User: A phenylalanine sits on a helix of my target, the putative GTP-binding protein YjiA from Peptoniphilaceae, facing a 76-residue minibinder. How does the binder meet it and the surface around it?

Target sequence: MKIIIVSGFLGSGKTTFIEKLSKKLDDAVILENDYAKANVDKDLLKNTGKEILSLEEGCICCSKQKDFATTVISIENTINPEYLIIEPTGLGYLSKIIDNISPIEYEKIKILKPIAIVDYYSIDKIMGEYKELFLDQIQNSSYILLSKTENISTEKIEKEVKKLEDLTKAKVFTSHYNDFDKKEWDSLIGEYDKESLIRGDYKHLHLDNLVYENVVFKDFNELGTNFNAVCQNRFGKLIRAKGLVNVEDKKIKVDVVDNKFSVEKYEGESFTNSLIFIGENLEEKSFDILFKK

Starting binder: MTEEEIEELMDKLQDLLDELGDEDDYVSYEALDGDEYVVNLHIYSDIDWKELILAVYDIVEPYTGVKIQYLMYPKR

A model of the two together, with the target as the first chain:
């Protein structure tokens, strides 16, 4: 079983890339390493035809390193796919994820070269606010793929690529992965040299994670009003929100990145009525008033 | 979605904001990969979110290759 870790900060487009990567692989399982009980990314990835697993039933989180490794071993013993694609949380330290699975690496379980997805528009903001996490993701990856570059001039892309190349030894791609040929896709596959792993001090990144199940909104006015309040950071700095909710007999996908709120029609089969919020100093009592049933 | 379609959509969404909101509310867009776009609705007014979201769904339904985002600001 060959493990491909796809890392990247919140909202970088990891899920979209994983969808495309999985379609290039004949025998792959996708493992979501999300802090939320609601696995919105799992529901979105169902159109790949790949088996999608979540760690949330196993107890997560960051505090139970051996449960992550045990889950990876269990996937090898029961399913034994050729590839295991791991999507960690966008707040996950890639070095810690590699450290958690390195002890179980052996002849039949190999870590391939990690991939980082980087949002072209967010680089300066993330470097300003989450520098240590971002550097961990890009310095411990072998490949960096820029997202949201489809309509950016080659000159501007090359300037950002040069800046990233000064921060990491990873290969930084100039082309968007939508334009990759077979040779470029195949070049992403290769065994990782984990002796090159760079470990910084990551113990100071402290974010709140609030999860609400069985979420009920009276109507779209309550949805819009409540998200307007949290997107303005009235109750702490909101970094990300995700959810699949039913409002006025419509199934919708809700997403927040950088205070940008989106509401989209959801046509998938799996549906949880759940919301996750990730941020700094989130006031749980205030969120409970807005989102708790 | 073509350039002509995005301009048509933008006109419809601006007319909607002019009806439901106030003069501070406006639309913008960004091109993504290929013929895909993001439309940003910039909301400053105390708008009825039910009317806005439902009307946006109906206006956007005939179009493909577009994502709608709401940017929510304090009232000016």
């Amino acid at each position: 079983m060959k493990i491909i870790i796809v890392s990247g900060f919140l909202g970088s487009g990891k899920t979209t890339f994983i969808e495309k990567l999985s379609k290039k692989l004949d025998d792959a399982v996708i493992l979501e390493n999300d802090y939320a009980k609601a696995n919105v990314d799992k529901d979105l990835l169902k159109n790949t035809g790949k088996e999608i697993l979540s760690l949330e039933e196993g107890c997560i989180c960051c505090s139970k390193q051996k449960d992550f490794a045990t889950t990876v071993i269990s996937i090898e013993n029961t399913i034994n796919p050729e590839y295991l694609i791991i999507e960690p949380t966008g707040l996950g330290y890639l070095s810690k994820i590699i450290d958690n699975i390195s002890p179980i690496e052996y002849e039949k379980i190999k870590i391939l070269k990690p991939i980082a997805i980087v949002d072209y528009y967010s680089i300066d903001k993330i470097m300003g606010e989450y520098k240590e996490l971002f550097l961990d993701q890009i310095q411990n990856s072998s490949y960096i793929l820029l997202s949201k570059t489809e309509n950016i001039s080659t000159e501007k892309i090359e300037k950002e690529v040069k800046k990233l190349e000064d921060l990491t030894k990873a290969k930084v791609f100039t082309s968007h992965y939508n334009d990759f040929d077979k040779k470029e896709w195949d070049s992403l596959i290769g065994e990782y040299d984990k002796e090159s792993l760079i470990r910084g001090d990551y113990k100071h990144l402290h974010l709140d994670n609030l999860v609400y199940e069985n979420v009920v909104f009276k109507d779209f006015n309550e949805l819009g009003t409540n998200f307007n309040a949290v997107c303005q950071n009235r109750f702490g700095k909101l970094i990300r929100a995700k959810g699949l909710v039913n409002v006025e007999d419509k199934k919708i996908k809700v997403d927040v990145v950088d205070n940008k709120f989106s509401v989209e029609k959801y046509e998938g089969e799996s549906f949880t009525n759940s919301l996750i919020f990730i941020g700094e100093n989130l006031e749980e009592k205030s969120f409970d008033i807005l989102f708790k049933k | 979605m073509t350039e002509e379609e995005i301009e048509e959509l933008m006109d419809k969404l601006q007319d909607l904001l002019d009806e439901l909101g106030d003069e501070d509310d406006y639309v913008s867009y960004e091109a993504l990969d290929g013929d895909e776009y993001v439309v940003n609705l910039h909301i400053y007014s105390d708008i009825d979110w039910k009317e806005l979201i439902l009307a946006v769904y109906d206006i956007v339904e005939p179009y493909t290759g577009v994502k709608i985002q709401y940017l929510m600001y304090p009232k000016r």

Reply: All structures and binding effects here are computed, not measured. That phenylalanine is target F220, and K50, I53, L54 and Y57 from the binder's second helix gather around it. Binder W49 lies along the same target helix, against N221, G224, T225 and N228. The binder's third strand pairs with a target strand through a backbone hydrogen bond from Y70 to target F261, and the following loop reaches target Q232.

Every residue I name with a number above 76 belongs to the target. Each mutant is compared with the parent, meaning the best design so far.

User: With A to R at position 31, would you predict a stronger or weaker binder?

Reply: Neither; predicted binding is comparable, and the parent stays. A31, on the first strand, has no consistent contact with the target. Arginine makes a backbone hydrogen bond to target N151, and Y57 reaches target K265, but contacts from W49, K50 and Q69 drop away. The gains and losses may cancel.

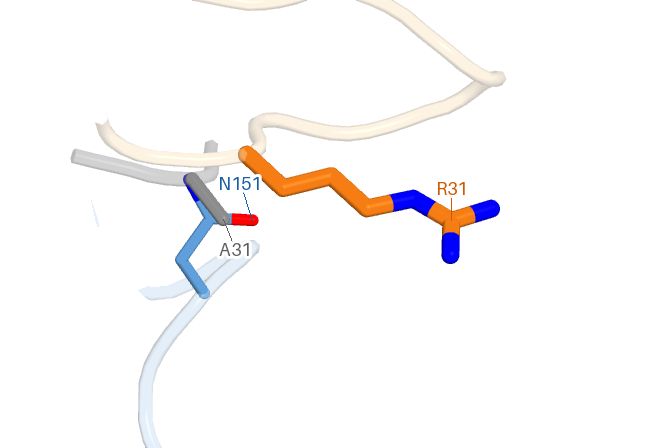
A to R at position 31 beside target N151, with the old side chain gray, the new one orange and the target blue. Each close-up shows one of several predicted models, with close polar atoms joined by dashes; the text counts only contacts that most of the models share.

User: Is L to Y at position 71 predicted to gain or lose affinity?

Reply: It is predicted to lose a great deal. L71, on the third strand, rests against target K260, whereas the tyrosine mutant cannot be placed reliably on the target. Leucine may suit the hydrocarbon stem of that lysine in a space that accommodates a larger, rigid ring poorly.

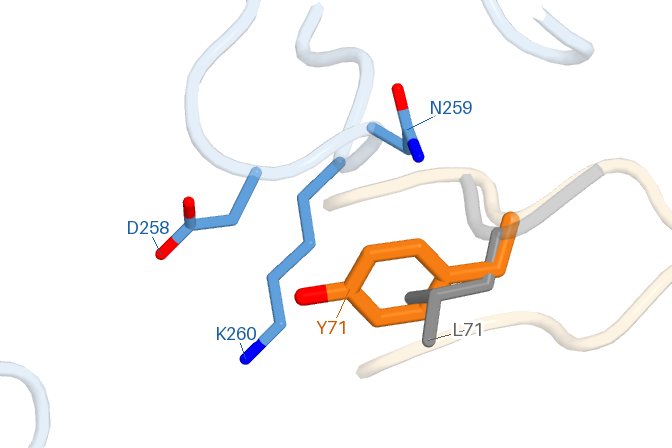
L to Y at position 71, overlaid on the parent's pose, with target D258, N259 and K260.

User: Is I to Q at position 68 expected to increase affinity?

Reply: No, a decrease is expected. I68, also on the third strand, only grazes target S262, and the mutant's binding position is uncertain. So faint a contact hardly explains the loss. Isoleucine favors strands, so it may help hold this segment in shape.

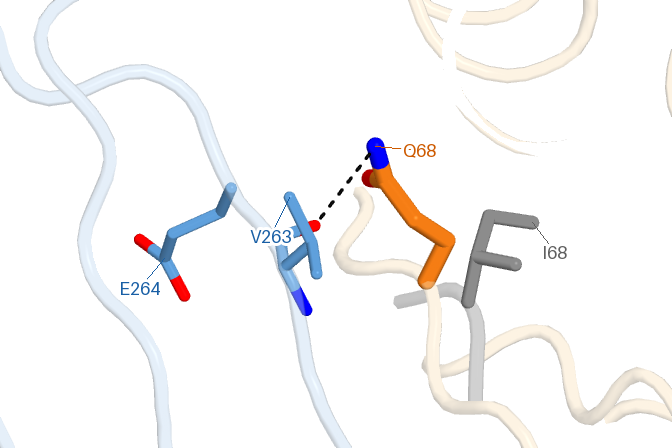
I to Q at position 68, with target V263 and E264.

User: Does P to R at position 74 make a better binder than the parent?

Reply: No, it is predicted to be poorer. P74 sits in the loop after the third strand and leans on target Q232. With arginine, no dependable arrangement of the complex emerges. Proline restricts the backbone, so replacing it may loosen the loop where it meets the target.

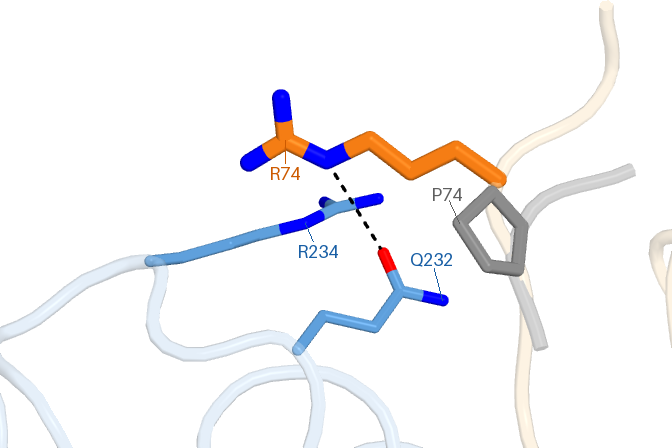
P to R at position 74, with target Q232 and R234.

User: Tell me whether Y to N at position 70 improves affinity.

Reply: No, predicted affinity drops sharply. Y70 both pairs with the backbone of target F261 and presses against that residue, while the mutant has no convincing placement. Asparagine could in principle make the same backbone bond, which suggests that the large ring, or tyrosine's greater preference for strands, is what matters.

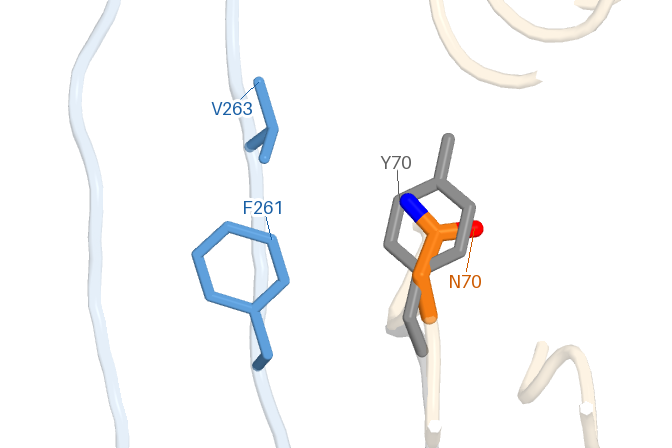
Y to N at position 70, overlaid on the parent's pose, with target F261 and V263.

User: Would I to Q at position 53 give a stronger or weaker binder?

Reply: Much weaker, by prediction. I53 extends from the second helix onto target F220, and with glutamine the binder's position becomes unclear. Burying an amide against that nonpolar ring probably costs it hydrogen bonds to water and offers none in return.

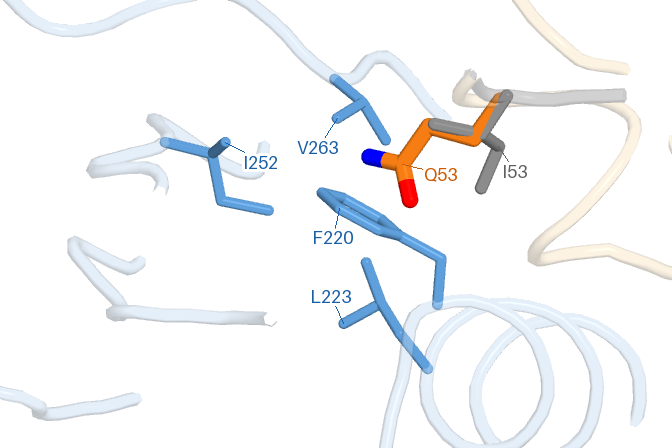
I to Q at position 53, overlaid on the parent's pose, with target F220, L223, I252 and V263.

User: Assess whether D to N at position 48 is expected to gain or lose affinity.

Reply: It is expected to gain substantially, and this mutant becomes the parent. Position 48, in the loop before the second helix, only brushes target N221 with either side chain. Elsewhere, Y57 adds a contact with target K265, and M72 with target F227.

The local contact does not explain the gain. One possibility is that asparagine keeps aspartate's shape while removing a negative charge near a patch containing target D219 and E248.

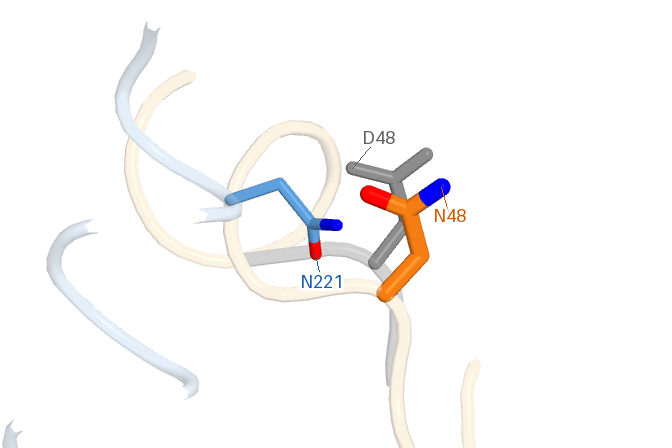
D to N at position 48, with target N221.

User: Should I expect N to Q at position 48 to increase affinity?

Reply: No, expect a decrease. Glutamine skims target N221 just as asparagine does, and K67 gains a contact with target E264, so the contacts offer no clear cause. Both amides are neutral, which means lacking a negative charge is not the whole story. Asparagine may fit the loop's geometry better.

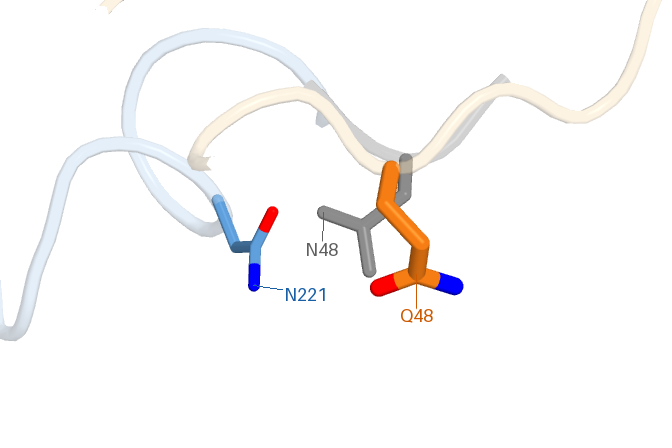
N to Q at position 48, with target N221.

User: Is the mutant with Y to F at position 57 a better binder than the parent?

Reply: Yes, it is predicted to be far better, and it takes over as parent. On the second helix, Y57 touches target F220 and K265. Phenylalanine keeps both and adds target I252, V263 and E264, although K50 loses its packing against target E248. The replacement removes only a hydroxyl, which probably lets the ring settle into a largely nonpolar patch without burying a polar group.

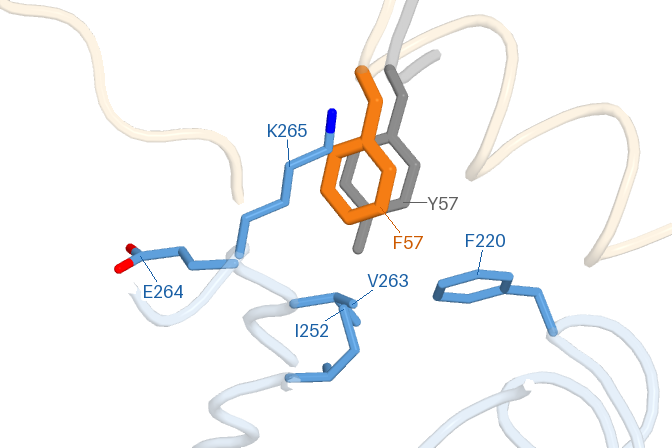
Y to F at position 57, with target F220, I252, V263, E264 and K265.

User: Does D to N at position 33 improve affinity?

Reply: No, computed affinity is steady, so D33 stays. This first-strand aspartate lies against target E150, whereas asparagine has no lasting target contact. Any relief from separating two negative charges may be offset by losing the contact.

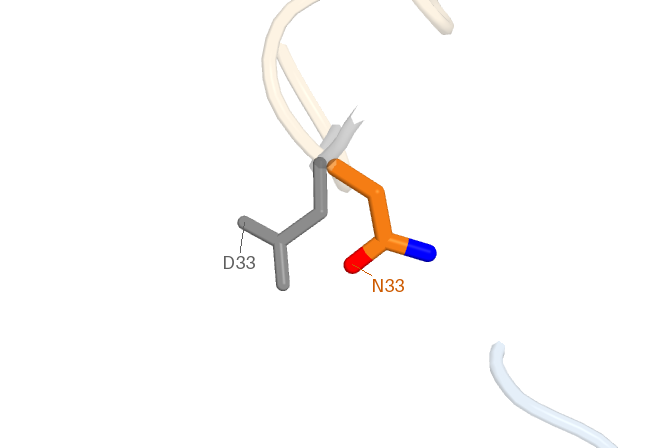
D to N at position 33, with the parent overlaid on the mutant's pose and no target residue close enough to draw.

User: With Y to R at position 73, would you call the binder stronger or weaker?

Reply: Neither; it is modelled as comparable, and the parent is kept. Both residues hydrogen bond to target Q232 through the loop's backbone, which probably explains why such different side chains serve equally. K50 regains its packing against target E248 without evident benefit.

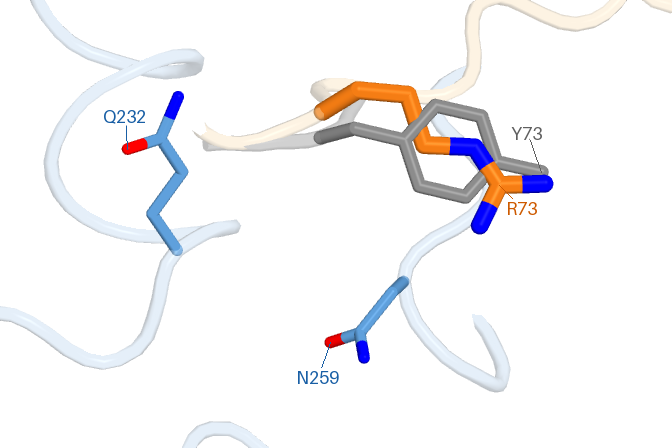
Y to R at position 73, with target Q232 and N259.

User: Is a gain or a loss of affinity likelier for Q to R at position 69?

Reply: A loss is predicted. Q69, on the third strand, simply rests on target K260. Arginine forms salt bridges with target E107 and D255, touches V257, K260 and S262, and hydrogen bonds to the backbone of K260. Binder K67 also gains a salt bridge with target E264, while M72 loses target F227.

The richer contacts do not account for the result. Perhaps stripping water from the charged groups, together with the lost nonpolar contact, costs more than the new bonds return.

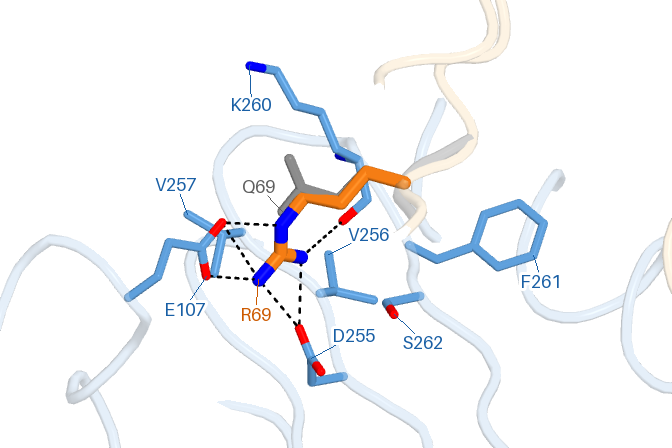
Q to R at position 69, with the parent overlaid on the mutant's pose, among target residues including E107, D255, V257, K260 and S262.

User: Is an increase in affinity expected from N to R at position 48?

Reply: No, no change is expected, and N48 remains. Arginine also makes only glancing contact with target N221. Since this long side chain is tolerated, length alone cannot explain glutamine's decline. A positive charge near the acidic patch might compensate for a poorer fit in the loop, though no contact shows this.

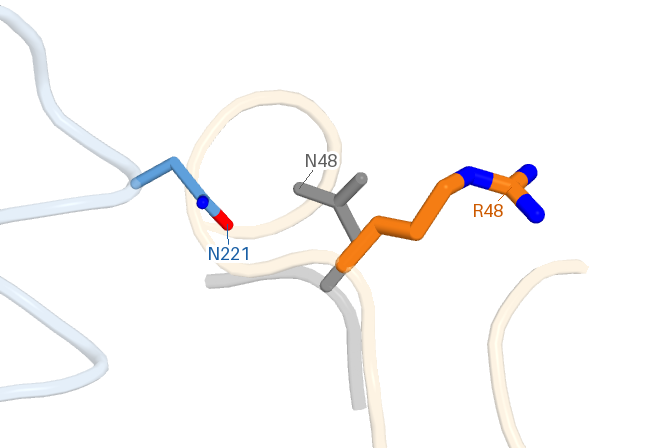
N to R at position 48, with target N221.

User: Does the mutant with A to P at position 31 bind better than the parent?

Reply: No, they are predicted to be on par, so alanine stays. In this parent A31 lightly touches target N151, while proline meets target Y121 instead. With arginine also making little difference, this looks like a tolerant position at the rim.

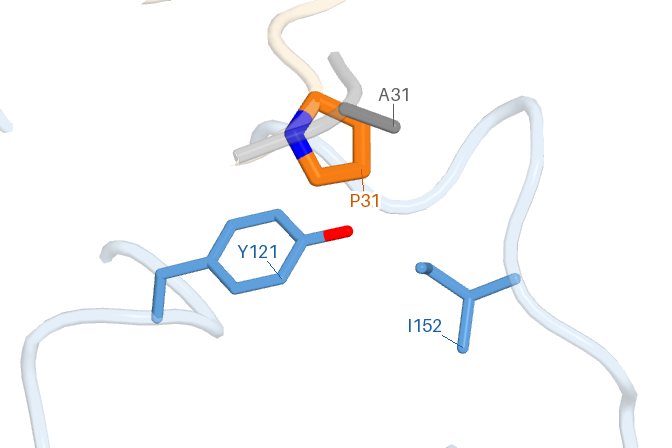
A to P at position 31, with the parent overlaid on the mutant's pose, near target Y121 and I152.

User: Can you tell me whether W to H at position 49 improves affinity?

Reply: It does not; modelled affinity drops. At the start of the second helix, W49 covers target G224 and N228 and makes a backbone hydrogen bond to N221. Histidine still touches G224 and N228 but trades that bond for packing and hydrogen bonds with target T225. Meanwhile, M72 loses target F227 and F261, and Y73 loses its bond to Q232. Glycine leaves a hollow on the target helix, and tryptophan's broad ring probably fills it better, steadying the neighboring contacts.

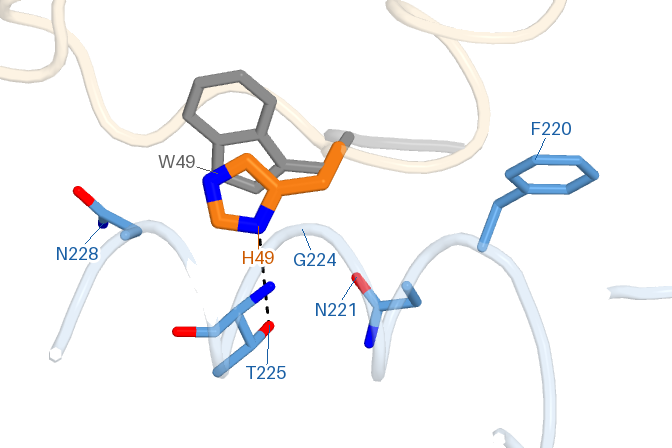
W to H at position 49, with the parent overlaid on the mutant's pose, beside target F220, N221, G224, T225 and N228.

User: Would K to N at position 67 make binding stronger or weaker?

Reply: Neither, according to the prediction, so K67 is retained. This third-strand lysine only just reaches target S262 and E264, and asparagine keeps a marginal contact with E264. There seems to be little to lose here.

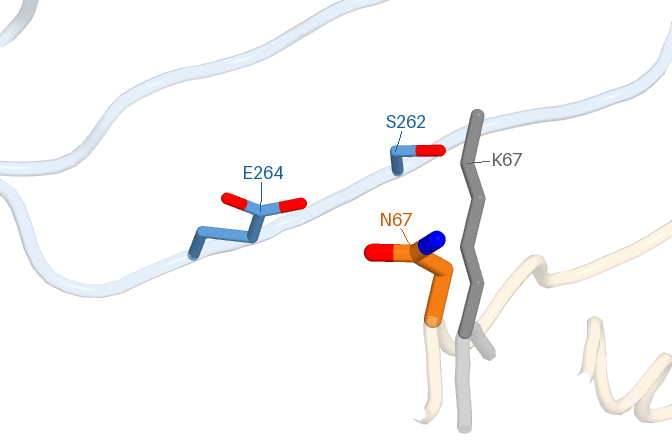
K to N at position 67, with target S262 and E264.

User: Is the mutant with M to P at position 72 predicted to gain or lose affinity?

Reply: A gain is predicted, and this mutant becomes the parent. M72, at the end of the third strand, contacts target F227, N228, C231 and F261. Proline gives up F227, keeps the others and adds Q232. Binder N40 now reaches target K260, and W49 reaches target F261. Proline's compact ring may fix the backbone in a suitable shape and let the surfaces draw closer.

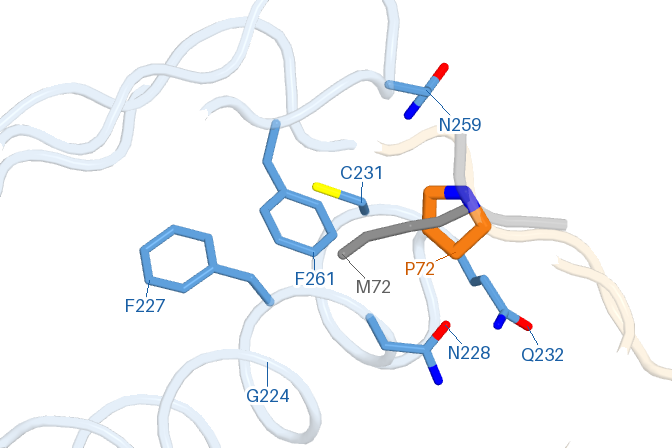
M to P at position 72, with target residues including F227, N228, C231, Q232 and F261.

User: Which design is best overall?

Reply: It is the one combining D to N at position 48, Y to F at position 57 and M to P at position 72. It is predicted to bind far better than the start, and its interface is modelled with confidence.

Final binder: MTEEEIEELMDKLQDLLDELGDEDDYVSYEALDGDEYVVNLHIYSDINWKELILAVFDIVEPYTGVKIQYLPYPKR

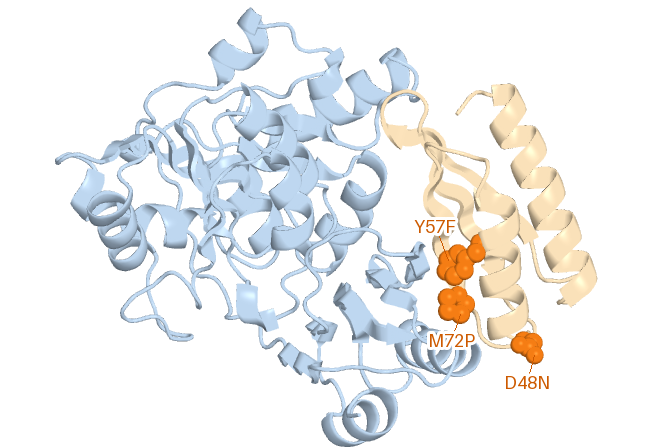
The whole final complex, with the target pale blue, the binder pale orange and the side chains that differ from the start as orange spheres.

User: What does this target want from a binder?

Reply: The predictions favor nonpolar side chains around target F220, supplied by I53, L54 and F57, with K50 forming a salt bridge to target E248 alongside. They favor a broad ring at position 49 over target G224, and a strand paired with target F261 that carries I68, aromatic Y70 and aliphatic L71 and ends in a compact proline at 72. At position 48, asparagine is preferred to aspartate or glutamine, and arginine does about as well.

They disfavor polar amides at 53, 68 and 70, tyrosine at 57 or 71, histidine at 49, and arginine at 69 or 74, even where it adds salt bridges. Positions 31, 33, 67 and 73 tolerate the replacements tried. Predicted binding appears to rest mainly on close nonpolar packing and a well-held backbone around target F220, G224 and F261.